# Mutating an antibody Fv against a bacterial RNA-binding protein

The target was an RNA-binding protein from the Terrabacteria group: MDKLGKILPQVLRRQPGGGRLLGTQVAVAFRSIIGAEPARLCDEVELRSGTLLVTTSSPALAHQLRLDAETIVERLNGLDLGRRVRALRVRIGRSTVVD

The starting antibody, numbered sequentially along each chain, was: VH: EVKLLESGPGLVQPSQTLSLTCTVSGFSVTDYGVSWVRQPPGKGLEWIAAIFAGDLELYNSALKSRLSINRDTSKSQVFLKMNSLQTEDTAIYFCTRSENMDELGYWGPGTMVTVSS VL: DIQMTQSPPSLSASLGDKVTITCQASQDIRKFLAWYQQKPGKAPRQLIRYASKLELGTPSRFSGSGSGRDFSFSISNVASEDIASYYCLQFLGGLTFGAGTKLEIK

Predicted starting complex, target first:
Amino acid sequence: MDKLGKILPQVLRRQPGGGRLLGTQVAVAFRSIIGAEPARLCDEVELRSGTLLVTTSSPALAHQLRLDAETIVERLNGLDLGRRVRALRVRIGRSTVVD
Amino acid sequence: EVKLLESGPGLVQPSQTLSLTCTVSGFSVTDYGVSWVRQPPGKGLEWIAAIFAGDLELYNSALKSRLSINRDTSKSQVFLKMNSLQTEDTAIYFCTRSENMDELGYWGPGTMVTVSS
Amino acid sequence: DIQMTQSPPSLSASLGDKVTITCQASQDIRKFLAWYQQKPGKAPRQLIRYASKLELGTPSRFSGSGSGRDFSFSISNVASEDIASYYCLQFLGGLTFGAGTKLEIK
């Protein structure tokens, strides 16, 4: 019953970008967990080395995400998406890229 | 107003493939997930599959090898396929809106599927 | 997968009784649990979210409590309209219903 879930992560890891595909599913799940409206305020969501990195221009959302971080990580890992998330980190702003 | 409506074949034979459609209105299937839940006659509820924003698909692990879920956003429809039907798959099938991968807040009326030779 | 053990499978109560239904999760699910009511021939209706928060329109004689692995749902002053089956649902990881509890009025 779970062979596709177990086989698919192995296949993705063997191909170029395989880790990024699993990280993409985690990022999609994150957006679904927090809801459509907050997700629109998240400019970037990427899984890197077990850390889910979220960029938002909303200080209020950043504060809320940091408060909920442990719970969000537990929910992501509960979905069994083939990658373990160890931490959620949030940064504010898109304009720092220009500067 | 949020509404969901299931449609399906009613009666199917064992070993055939079930195809169910959930037609929704009052929300976008790109903003909310849709789950399928079934209930055999006289028995409890069983969540079986969901599709969420960004095409994330989740399946009940006991049924996963027989299931596929997809959607057509232009028609506001979600489709469930279950192959290799058995009589134990006889149930009322509900579609329901998943609230942030959370509770199932809005439900269709359900459609009866009978698997019988 | 997170399993939910719901008990009892059925209850028989008199009008005005208090009844209690329990669910136990196979792991810590914090407060990510909901309670549903399903009247015969109808789709389920959510009564309680996050273990203890009543949904809009849920009568105050319904209550829920618990966190972690052990959860309770109670109906005070049972009424004839409470004839239904009741289900817990965990939503920490995936979605899993308890097996249900059928409430009858004797």
């Amino acid at each position: 019953m779970d062979k596709l879930g177990k086989i698919l992560p192995q296949v993705l890891r063997r191909q170029p970008g395989g880790g990024r595909l699993l990280g993409t599913q985690v990022a999609v799940a994150f957006r679904s967990i927090i809801g459509a409206e907050p997700a629109r305020l998240c400019d970037e969501v990427e899984l890197r080395s077990g850390t889910l990195l979220v960029t938002t221009s909303s200080p209020a959302l950043a504060h809320q995400l940091r408060l909920d971080a442990e719970t969000i990580v537990e929910r992501l890992n509960g979905l069994d998406l083939g990658r373990r998330v160890r931490a959620l980190r949030v940064r504010i702003g898109r304009s720092t890229v220009v500067d | 107003e949020v509404k969901l409506l299931e449609s399906g074949p009613g009666l199917v034979q064992p070993s055939q493939t079930l195809s169910l459609t959930c037609t929704v209105s009052g929300f976008s299937v790109t903003d909310y997930g849709v789950s399928w839940v079934r209930q055999p006659p006289g028995k409890g509820l069983e969540w079986i599959a969901a599709i969420f924003a960004g095409d994330l698909e989740l399946y009940n692990s006991a049924l996963k090898s027989r299931l596929s879920i997809n959607r057509d956003t232009s028609k506001s429809q979600v489709f469930l396929k279950m192959n290799s039907l058995q009589t134990e798959d006889t149930a009322i099938y509900f579609c329901t809106r998943s609230e942030n991968m959370d509770e199932l807040g809005y439900w269709g009326p359900g459609t009866m599927v009978t698997v019988s030779s | 997968d997170i399993q939910m053990t719901q008990s009892p499978p059925s209850l028989s109560a008199s009008l005005g009784d208090k009844v209690t239904i329990t669910c136990q999760a196979s792991q810590d699910i914090r407060k990510f649990l909901a309670w549903y009511q399903q009247k015969p021939g109808k789709a389920p209706r959510q009564l309680i979210r996050y273990a203890s928060k009543l949904e809009l329109g849920t009568p105050s004689r319904f209550s829920g409590s618990g966190s972690g692995r052990d959860f309770s749902f109670s109906i005070s002053n049972v009424a004839s309209e409470d004839i239904a089956s009741y289900y817990c649902l965990q939503f920490l990881g995936g979605l899993t219903f308890g097996a249900g509890t059928k409430l009858e009025i004797k």

All structures and mutational effects came from computation, and none was measured experimentally.

## Heavy-chain methionine 101 to valine and light-chain glycine 93 to valine

The first variant placed valine at two sites. Heavy-chain Met101 had rested against target Ala29, Ser32, Ile33 and Leu79, while light-chain Gly93 had grazed target Gly78. The pair was predicted to weaken binding relative to the starting design. No reliable arrangement of the complex emerged; valine may have lacked methionine's reach, but either mutation could have been responsible.

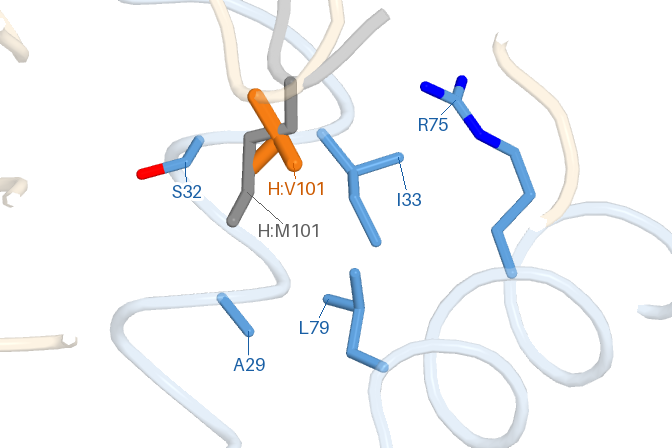
Heavy-chain methionine 101 (gray) to valine (orange), with target Ala29, Ser32, Ile33 and Leu79 in blue. Dashes in these pictures mark polar contacts in a single prediction; the text follows the consensus of the predictions, so the two can differ.

## Heavy-chain glycine 54 to aspartate

Aspartate replaced heavy-chain Gly54, which had brushed target Val28. This was predicted to be deleterious. The variant could not be placed with confidence, although a charge beside hydrophobic valine would plausibly be unfavorable.

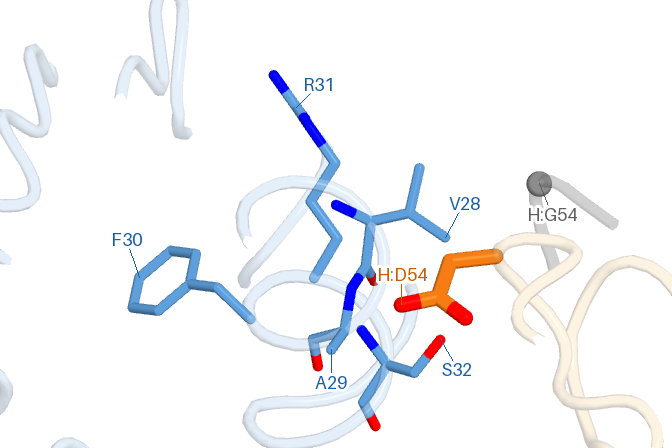
Heavy-chain glycine 54 to aspartate, overlaid on the earlier complex near target Val28.

## Light-chain phenylalanine 32 to leucine

Light-chain Phe32, lying against target Thr71 and Arg75, became leucine. The predicted effect was neutral, and the starting design remained the current lead. Leucine kept both contacts, suggesting that an aromatic ring was unnecessary. Elsewhere, heavy-chain Asn100 gained a hydrogen bond to the target Ile33 backbone, while salt bridges to target Arg40 and Arg75 disappeared.

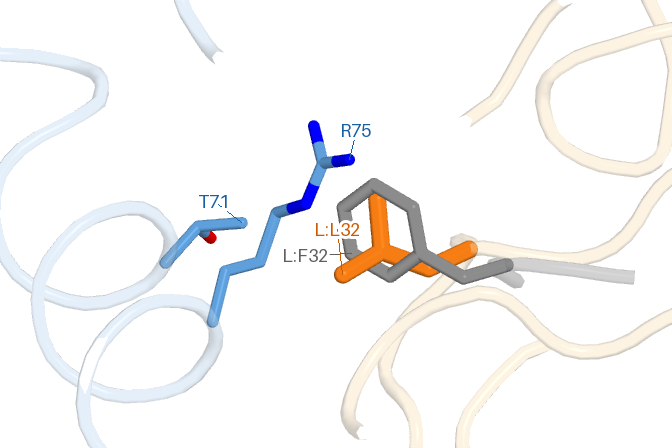
Light-chain phenylalanine 32 to leucine, with target Thr71 and Arg75.

## Light-chain leucine 92 to isoleucine and glycine 93 to leucine

Two CDR-L3 neighbors changed together: Leu92, which had leaned on target Arg75, and Gly93, near target Gly78. Predicted binding weakened, and the geometry was uncertain. Branching close to the backbone or the loss of glycine's flexibility may have disturbed the loop.

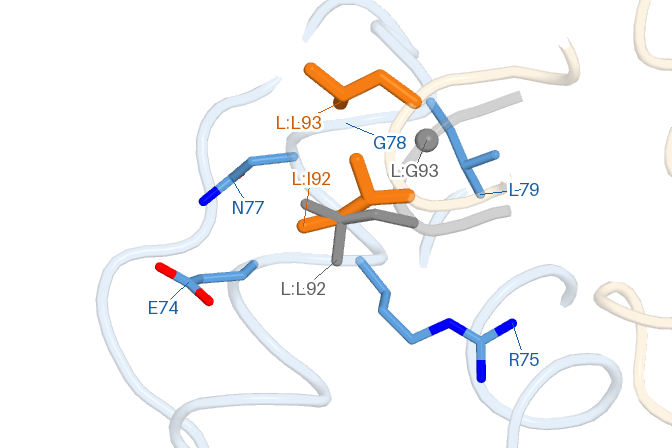
Light-chain leucine 92 to isoleucine and glycine 93 to leucine, overlaid on the earlier complex near target Arg75 and Gly78.

## Heavy-chain leucine 56 to serine

Serine was substituted for heavy-chain Leu56, which had contacted target Ala29. The mutation was predicted to be deleterious. No dependable structure resulted, but a small polar side chain probably could not replace leucine's hydrophobic contact.

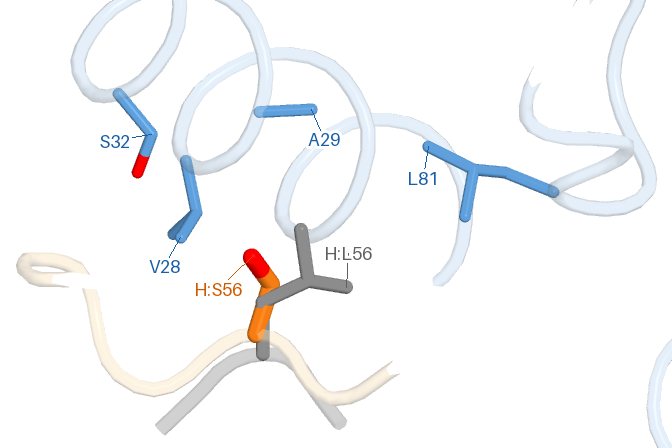
Heavy-chain leucine 56 to serine, overlaid on the earlier complex near target Ala29.

## Light-chain glycine 94 to leucine

Light-chain Gly94, only marginally in contact with target Gly78 and Leu79, became leucine. This was predicted to strengthen binding, and the variant became the current lead. Leu94 formed a backbone-to-backbone hydrogen bond with target Gly78 and, along with heavy-chain Leu58, settled against target Leu79. Better coverage of this target loop apparently outweighed a lost salt bridge between heavy-chain Asp31 and target Arg40.

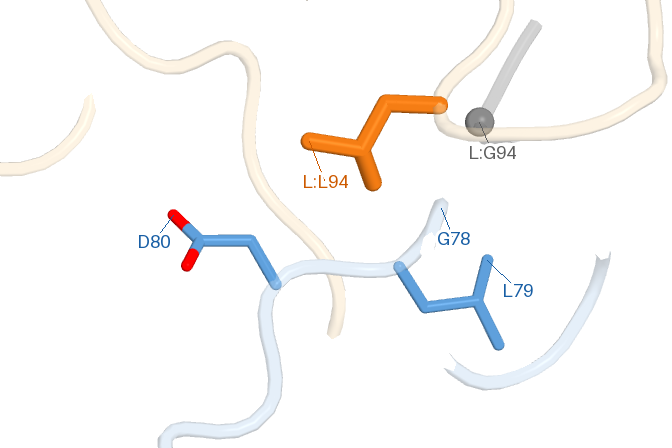
Light-chain glycine 94 to leucine, with target Gly78 and Leu79.

## Heavy-chain phenylalanine 52 to threonine and light-chain leucine 92 to valine

Smaller residues replaced heavy-chain Phe52, which had skimmed target Ser32, and light-chain Leu92, which had met target Arg75. The combination was predicted to be strongly deleterious. Both substitutions may have left gaps, but no trustworthy structure was available to show this.

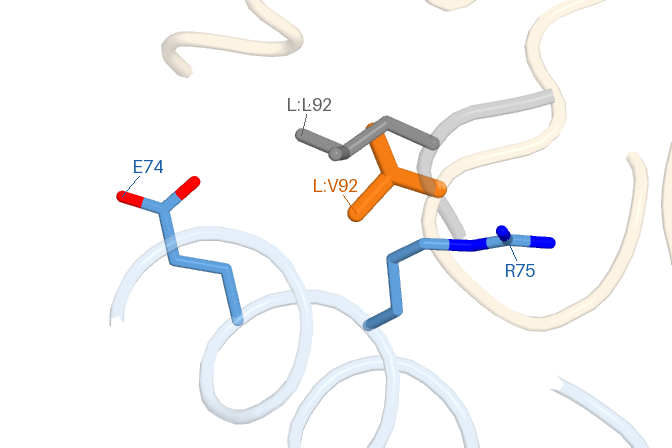
Light-chain leucine 92 to valine, with target Glu74 and Arg75.

## Heavy-chain methionine 101 to isoleucine and light-chain leucine 92 to glutamate

Both mutated residues had engaged target Arg75, light-chain Leu92 by packing and heavy-chain Met101 by a backbone hydrogen bond. Met101 had also covered target Ala29, Ser32, Ile33 and Leu79. Binding was predicted to weaken greatly, and the new contacts could not be established. Offering the arginine an opposite charge apparently did not make up for changing two hydrophobic side chains.

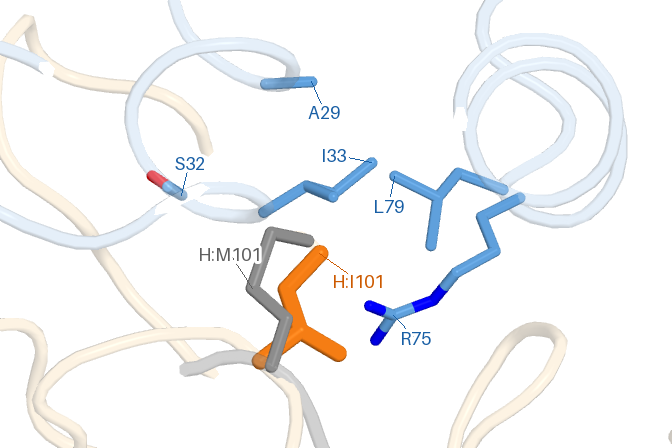
Heavy-chain methionine 101 to isoleucine, with target Ile33, Arg75 and Leu79.

## Light-chain leucine 92 to asparagine

Light-chain Leu92, seated against target Arg75, was next changed alone, to asparagine. The predicted effect was deleterious. Asn92 only grazed target Glu74 and Arg75, suggesting that leucine's nonpolar surface better suited the hydrocarbon portion of the arginine side chain.

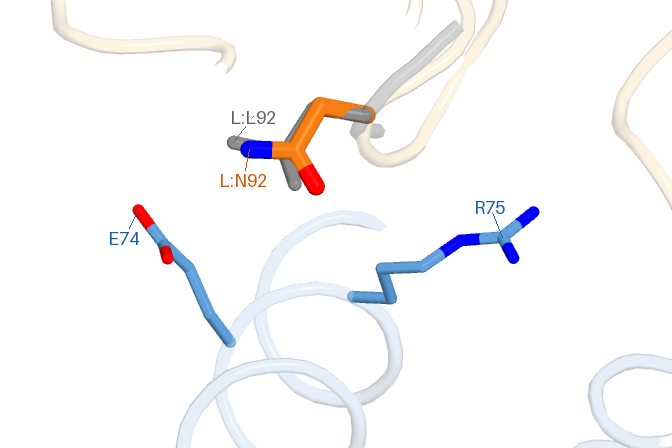
Light-chain leucine 92 to asparagine, with target Glu74 and Arg75.

## Light-chain phenylalanine 91 to isoleucine and glycine 93 to phenylalanine

Before mutation, light-chain Phe91 had lightly touched target Arg75, and light-chain Gly93 had bordered target Gly78 and Leu79. The pair was predicted to be neutral and was not retained. Ile91 made a backbone hydrogen bond to target Arg75, and Phe93 covered target Gly78 and Leu79. Losses probably offset these gains, including hydrogen bonds from heavy-chain Met101 and light-chain Leu94.

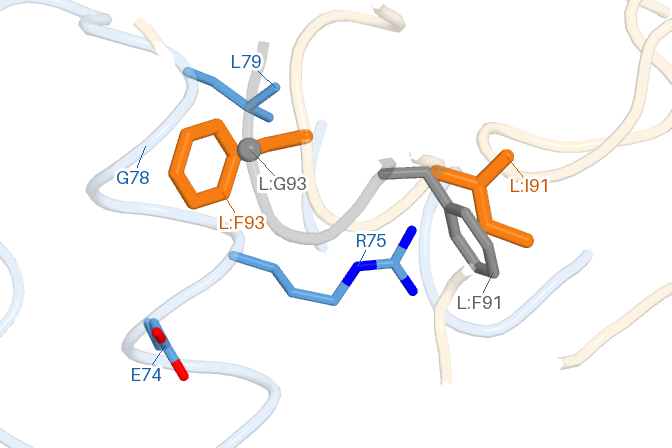
Light-chain phenylalanine 91 to isoleucine and glycine 93 to phenylalanine, with target Arg75, Gly78 and Leu79.

## Heavy-chain methionine 101 to alanine

Alanine replaced heavy-chain Met101, which had spanned target Ala29, Ser32, Ile33 and Leu79 and hydrogen-bonded to Arg75. This was predicted to weaken binding. Ala101 reached only target Ser32 and Ile33, and gains elsewhere did not compensate. Methionine's length therefore seemed important for bridging the two target segments.

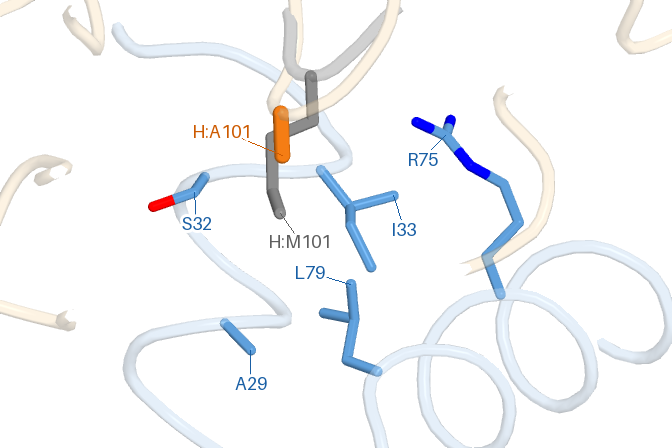
Heavy-chain methionine 101 to alanine, with target Ala29, Ser32, Ile33 and Leu79.

## Heavy-chain serine 98 to aspartate and light-chain phenylalanine 32 to methionine

This variant altered heavy-chain Ser98, which had no consistent target contact, and light-chain Phe32, which adjoined target Thr71 and Arg75. Predicted to be beneficial, it became the current lead. Met32 kept the same partners and Asp98 acquired none, so the contacts did not explain the gain, and neither mutation could be credited alone.

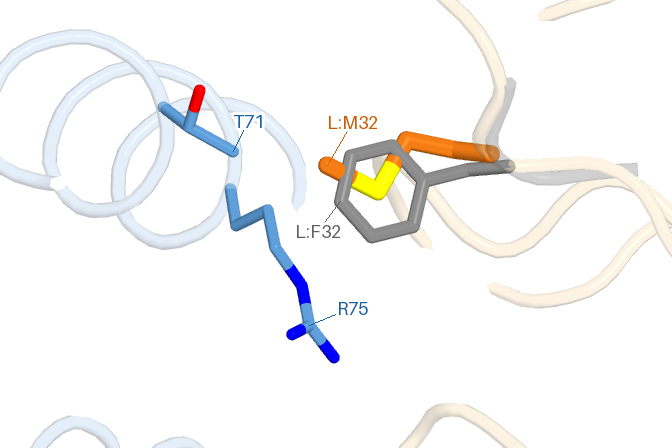
Light-chain phenylalanine 32 to methionine, with target Thr71 and Arg75.

## Heavy-chain asparagine 100 to tryptophan

Heavy-chain Asn100, whose backbone hydrogen-bonded to target Arg75, became tryptophan. Predicted binding weakened sharply. Trp100 kept that bond and occupied target Ala29, Ser32, Ile33 and Leu79, but the antibody shifted and heavy-chain Met101 lost target Ala29 and Ser32. The large ring seemingly competed with its neighbor for the same surface.

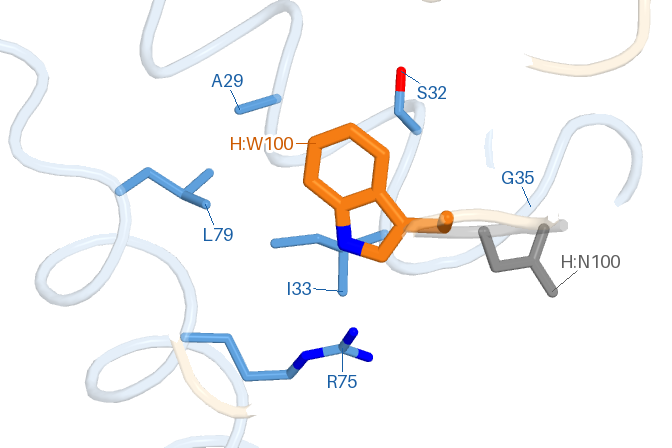
Heavy-chain asparagine 100 to tryptophan, with target Ala29, Ser32, Ile33 and Leu79.

## Light-chain glycine 93 to alanine and leucine 94 to arginine

Both mutated residues had faced target Gly78 and Leu79, light-chain Gly93 loosely and Leu94 through hydrogen bonding and packing. The predicted outcome was neutral, leaving the current lead unchanged. Ala93 met target Gly78, while Arg94 hydrogen-bonded to the target Leu79 backbone. These contacts and a restored salt bridge to target Arg40 may have balanced the loss of leucine.

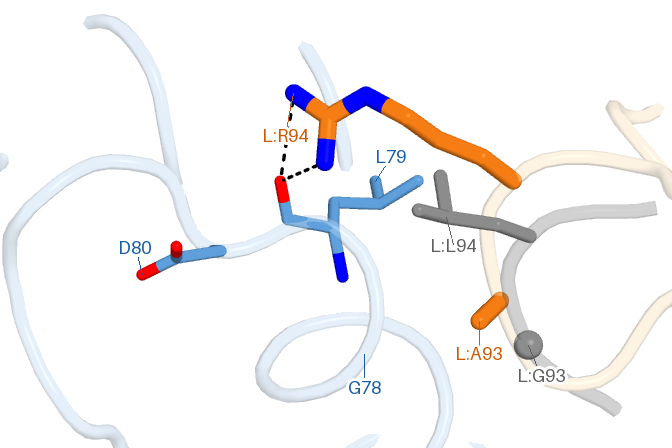
Light-chain glycine 93 to alanine and leucine 94 to arginine, with target Gly78 and Leu79.

## Heavy-chain leucine 56 to serine and light-chain phenylalanine 91 to leucine

Serine replaced heavy-chain Leu56, by then touching target Gln25, Val28 and Ala29, and leucine replaced light-chain Phe91, just within reach of target Arg75. A strongly deleterious effect was predicted. The complex was poorly defined, but the result agreed with the earlier cost of Ser56 alone.

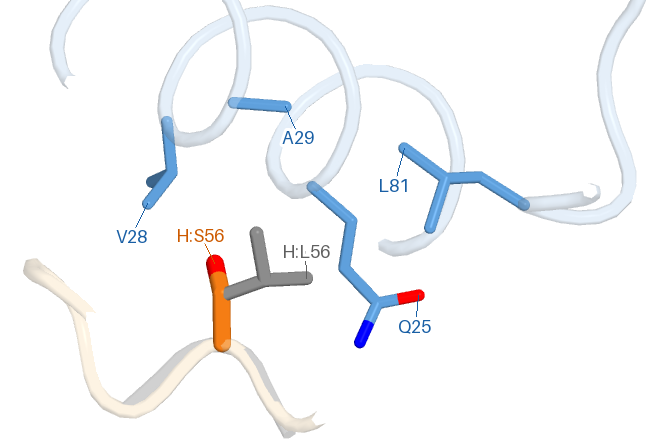
Heavy-chain leucine 56 to serine, overlaid on the earlier complex near target Gln25, Val28 and Ala29.

## Heavy-chain phenylalanine 52 to leucine and glycine 54 to alanine

These CDR-H2 mutations replaced Phe52 and Gly54, which had brushed target Ser32 and Val28, respectively. Together they were predicted to weaken binding. Leu52 stayed peripheral and Ala54 pressed against target Val28, while heavy-chain Met101 lost target Ala29. Either change may have altered how neighboring loops sat on this helix.

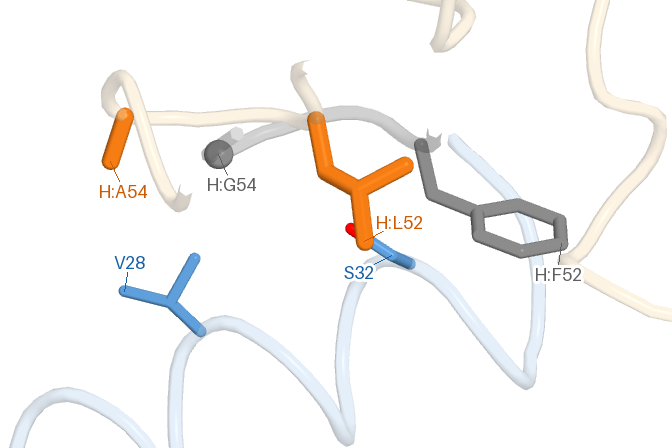
Heavy-chain phenylalanine 52 to leucine and glycine 54 to alanine, with target Val28 and Ser32.

## Heavy-chain leucine 56 to phenylalanine and light-chain glycine 93 to alanine

Larger residues replaced heavy-chain Leu56, against target Gln25, Val28 and Ala29, and light-chain Gly93, near target Gly78 and Leu79. The variant was predicted to be markedly deleterious. Phe56 left target Gln25 and reached Leu79 and Leu81, Ala93 met target Gly78, and light-chain Leu94 lost its contacts. Because Ala93 had appeared in a neutral pair, crowding by the ring seemed the likelier cause, though it was not isolated.

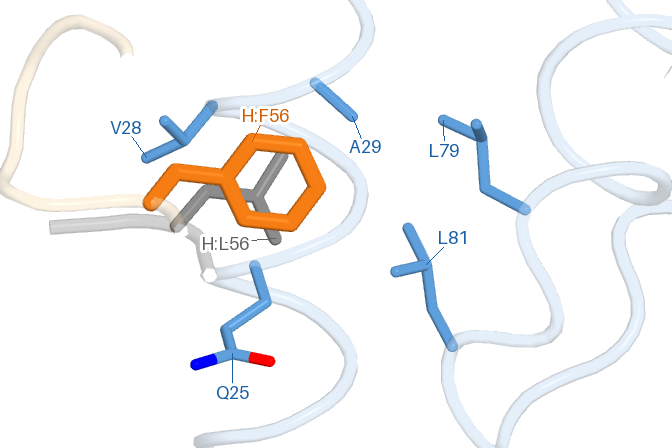
Heavy-chain leucine 56 to phenylalanine, with target Val28, Ala29, Leu79 and Leu81.

## Heavy-chain alanine 53 to phenylalanine and aspartate 102 to serine

Heavy-chain Ala53 and Asp102, in glancing contact with target Val28 and Arg75 respectively, changed together. The pair was predicted to strengthen binding and was retained. Phe53 lay against target Arg31, while Ser102 remained marginal. Heavy-chain Asp31 regained target Ala36 and Arg40, and heavy-chain Phe52 engaged target Ser32, although light-chain Leu94 lost its hydrogen bond. Aromatic rings pair well with arginine, a plausible explanation, but neither mutation was tested alone.

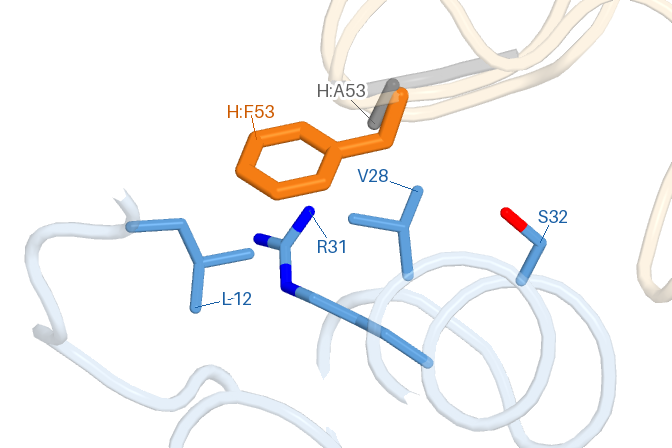
Heavy-chain alanine 53 to phenylalanine near target Val28 and Arg31, with the earlier antibody overlaid on the new complex.

## The combined mutations

The best design carried heavy-chain Phe53, Asp98 and Ser102 with light-chain Met32 and Leu94. It was predicted to bind far better than the starting antibody, with moderate confidence in the modelled interface.

Its sequence was: VH: EVKLLESGPGLVQPSQTLSLTCTVSGFSVTDYGVSWVRQPPGKGLEWIAAIFFGDLELYNSALKSRLSINRDTSKSQVFLKMNSLQTEDTAIYFCTRDENMSELGYWGPGTMVTVSS VL: DIQMTQSPPSLSASLGDKVTITCQASQDIRKMLAWYQQKPGKAPRQLIRYASKLELGTPSRFSGSGSGRDFSFSISNVASEDIASYYCLQFLGLLTFGAGTKLEIK

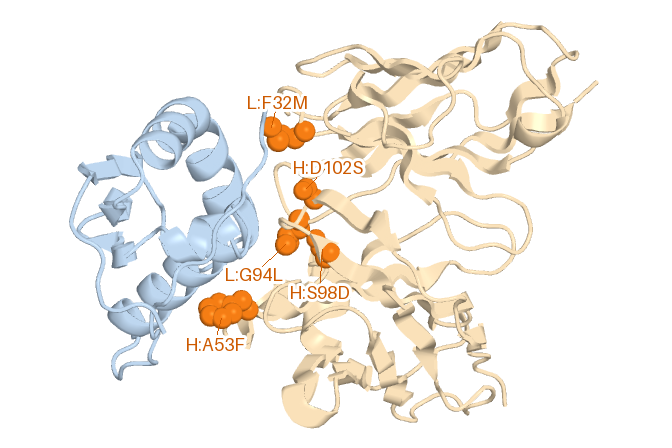
The final complex, with the target pale blue, the antibody pale orange and mutated side chains as orange spheres.

The predictions favored hydrophobic coverage of the target helix around Ala29 and Ile33 and of nearby Leu79, using a long, flexible methionine at heavy-chain 101 and leucine at heavy-chain 56. Target Arg75 was served by nonpolar side chains at light-chain 32 and 92 and by backbone hydrogen bonds from heavy-chain 100 and 101 and light-chain 91. Complementary charges paired heavy-chain Asp31 with target Arg40, and light-chain Arg30 with target Glu70 and Glu74. An aromatic ring at heavy-chain 53 was favored alongside Ser102. Light-chain Leu94 helped when introduced, although it was not among the main final contacts.

The predictions disfavored shortening heavy-chain Met101, polar replacements for heavy-chain Leu56 or light-chain Leu92, aspartate at heavy-chain 54, and tryptophan at heavy-chain 100. Added bulk appeared most useful where it reached uncovered target surface without displacing a neighbor.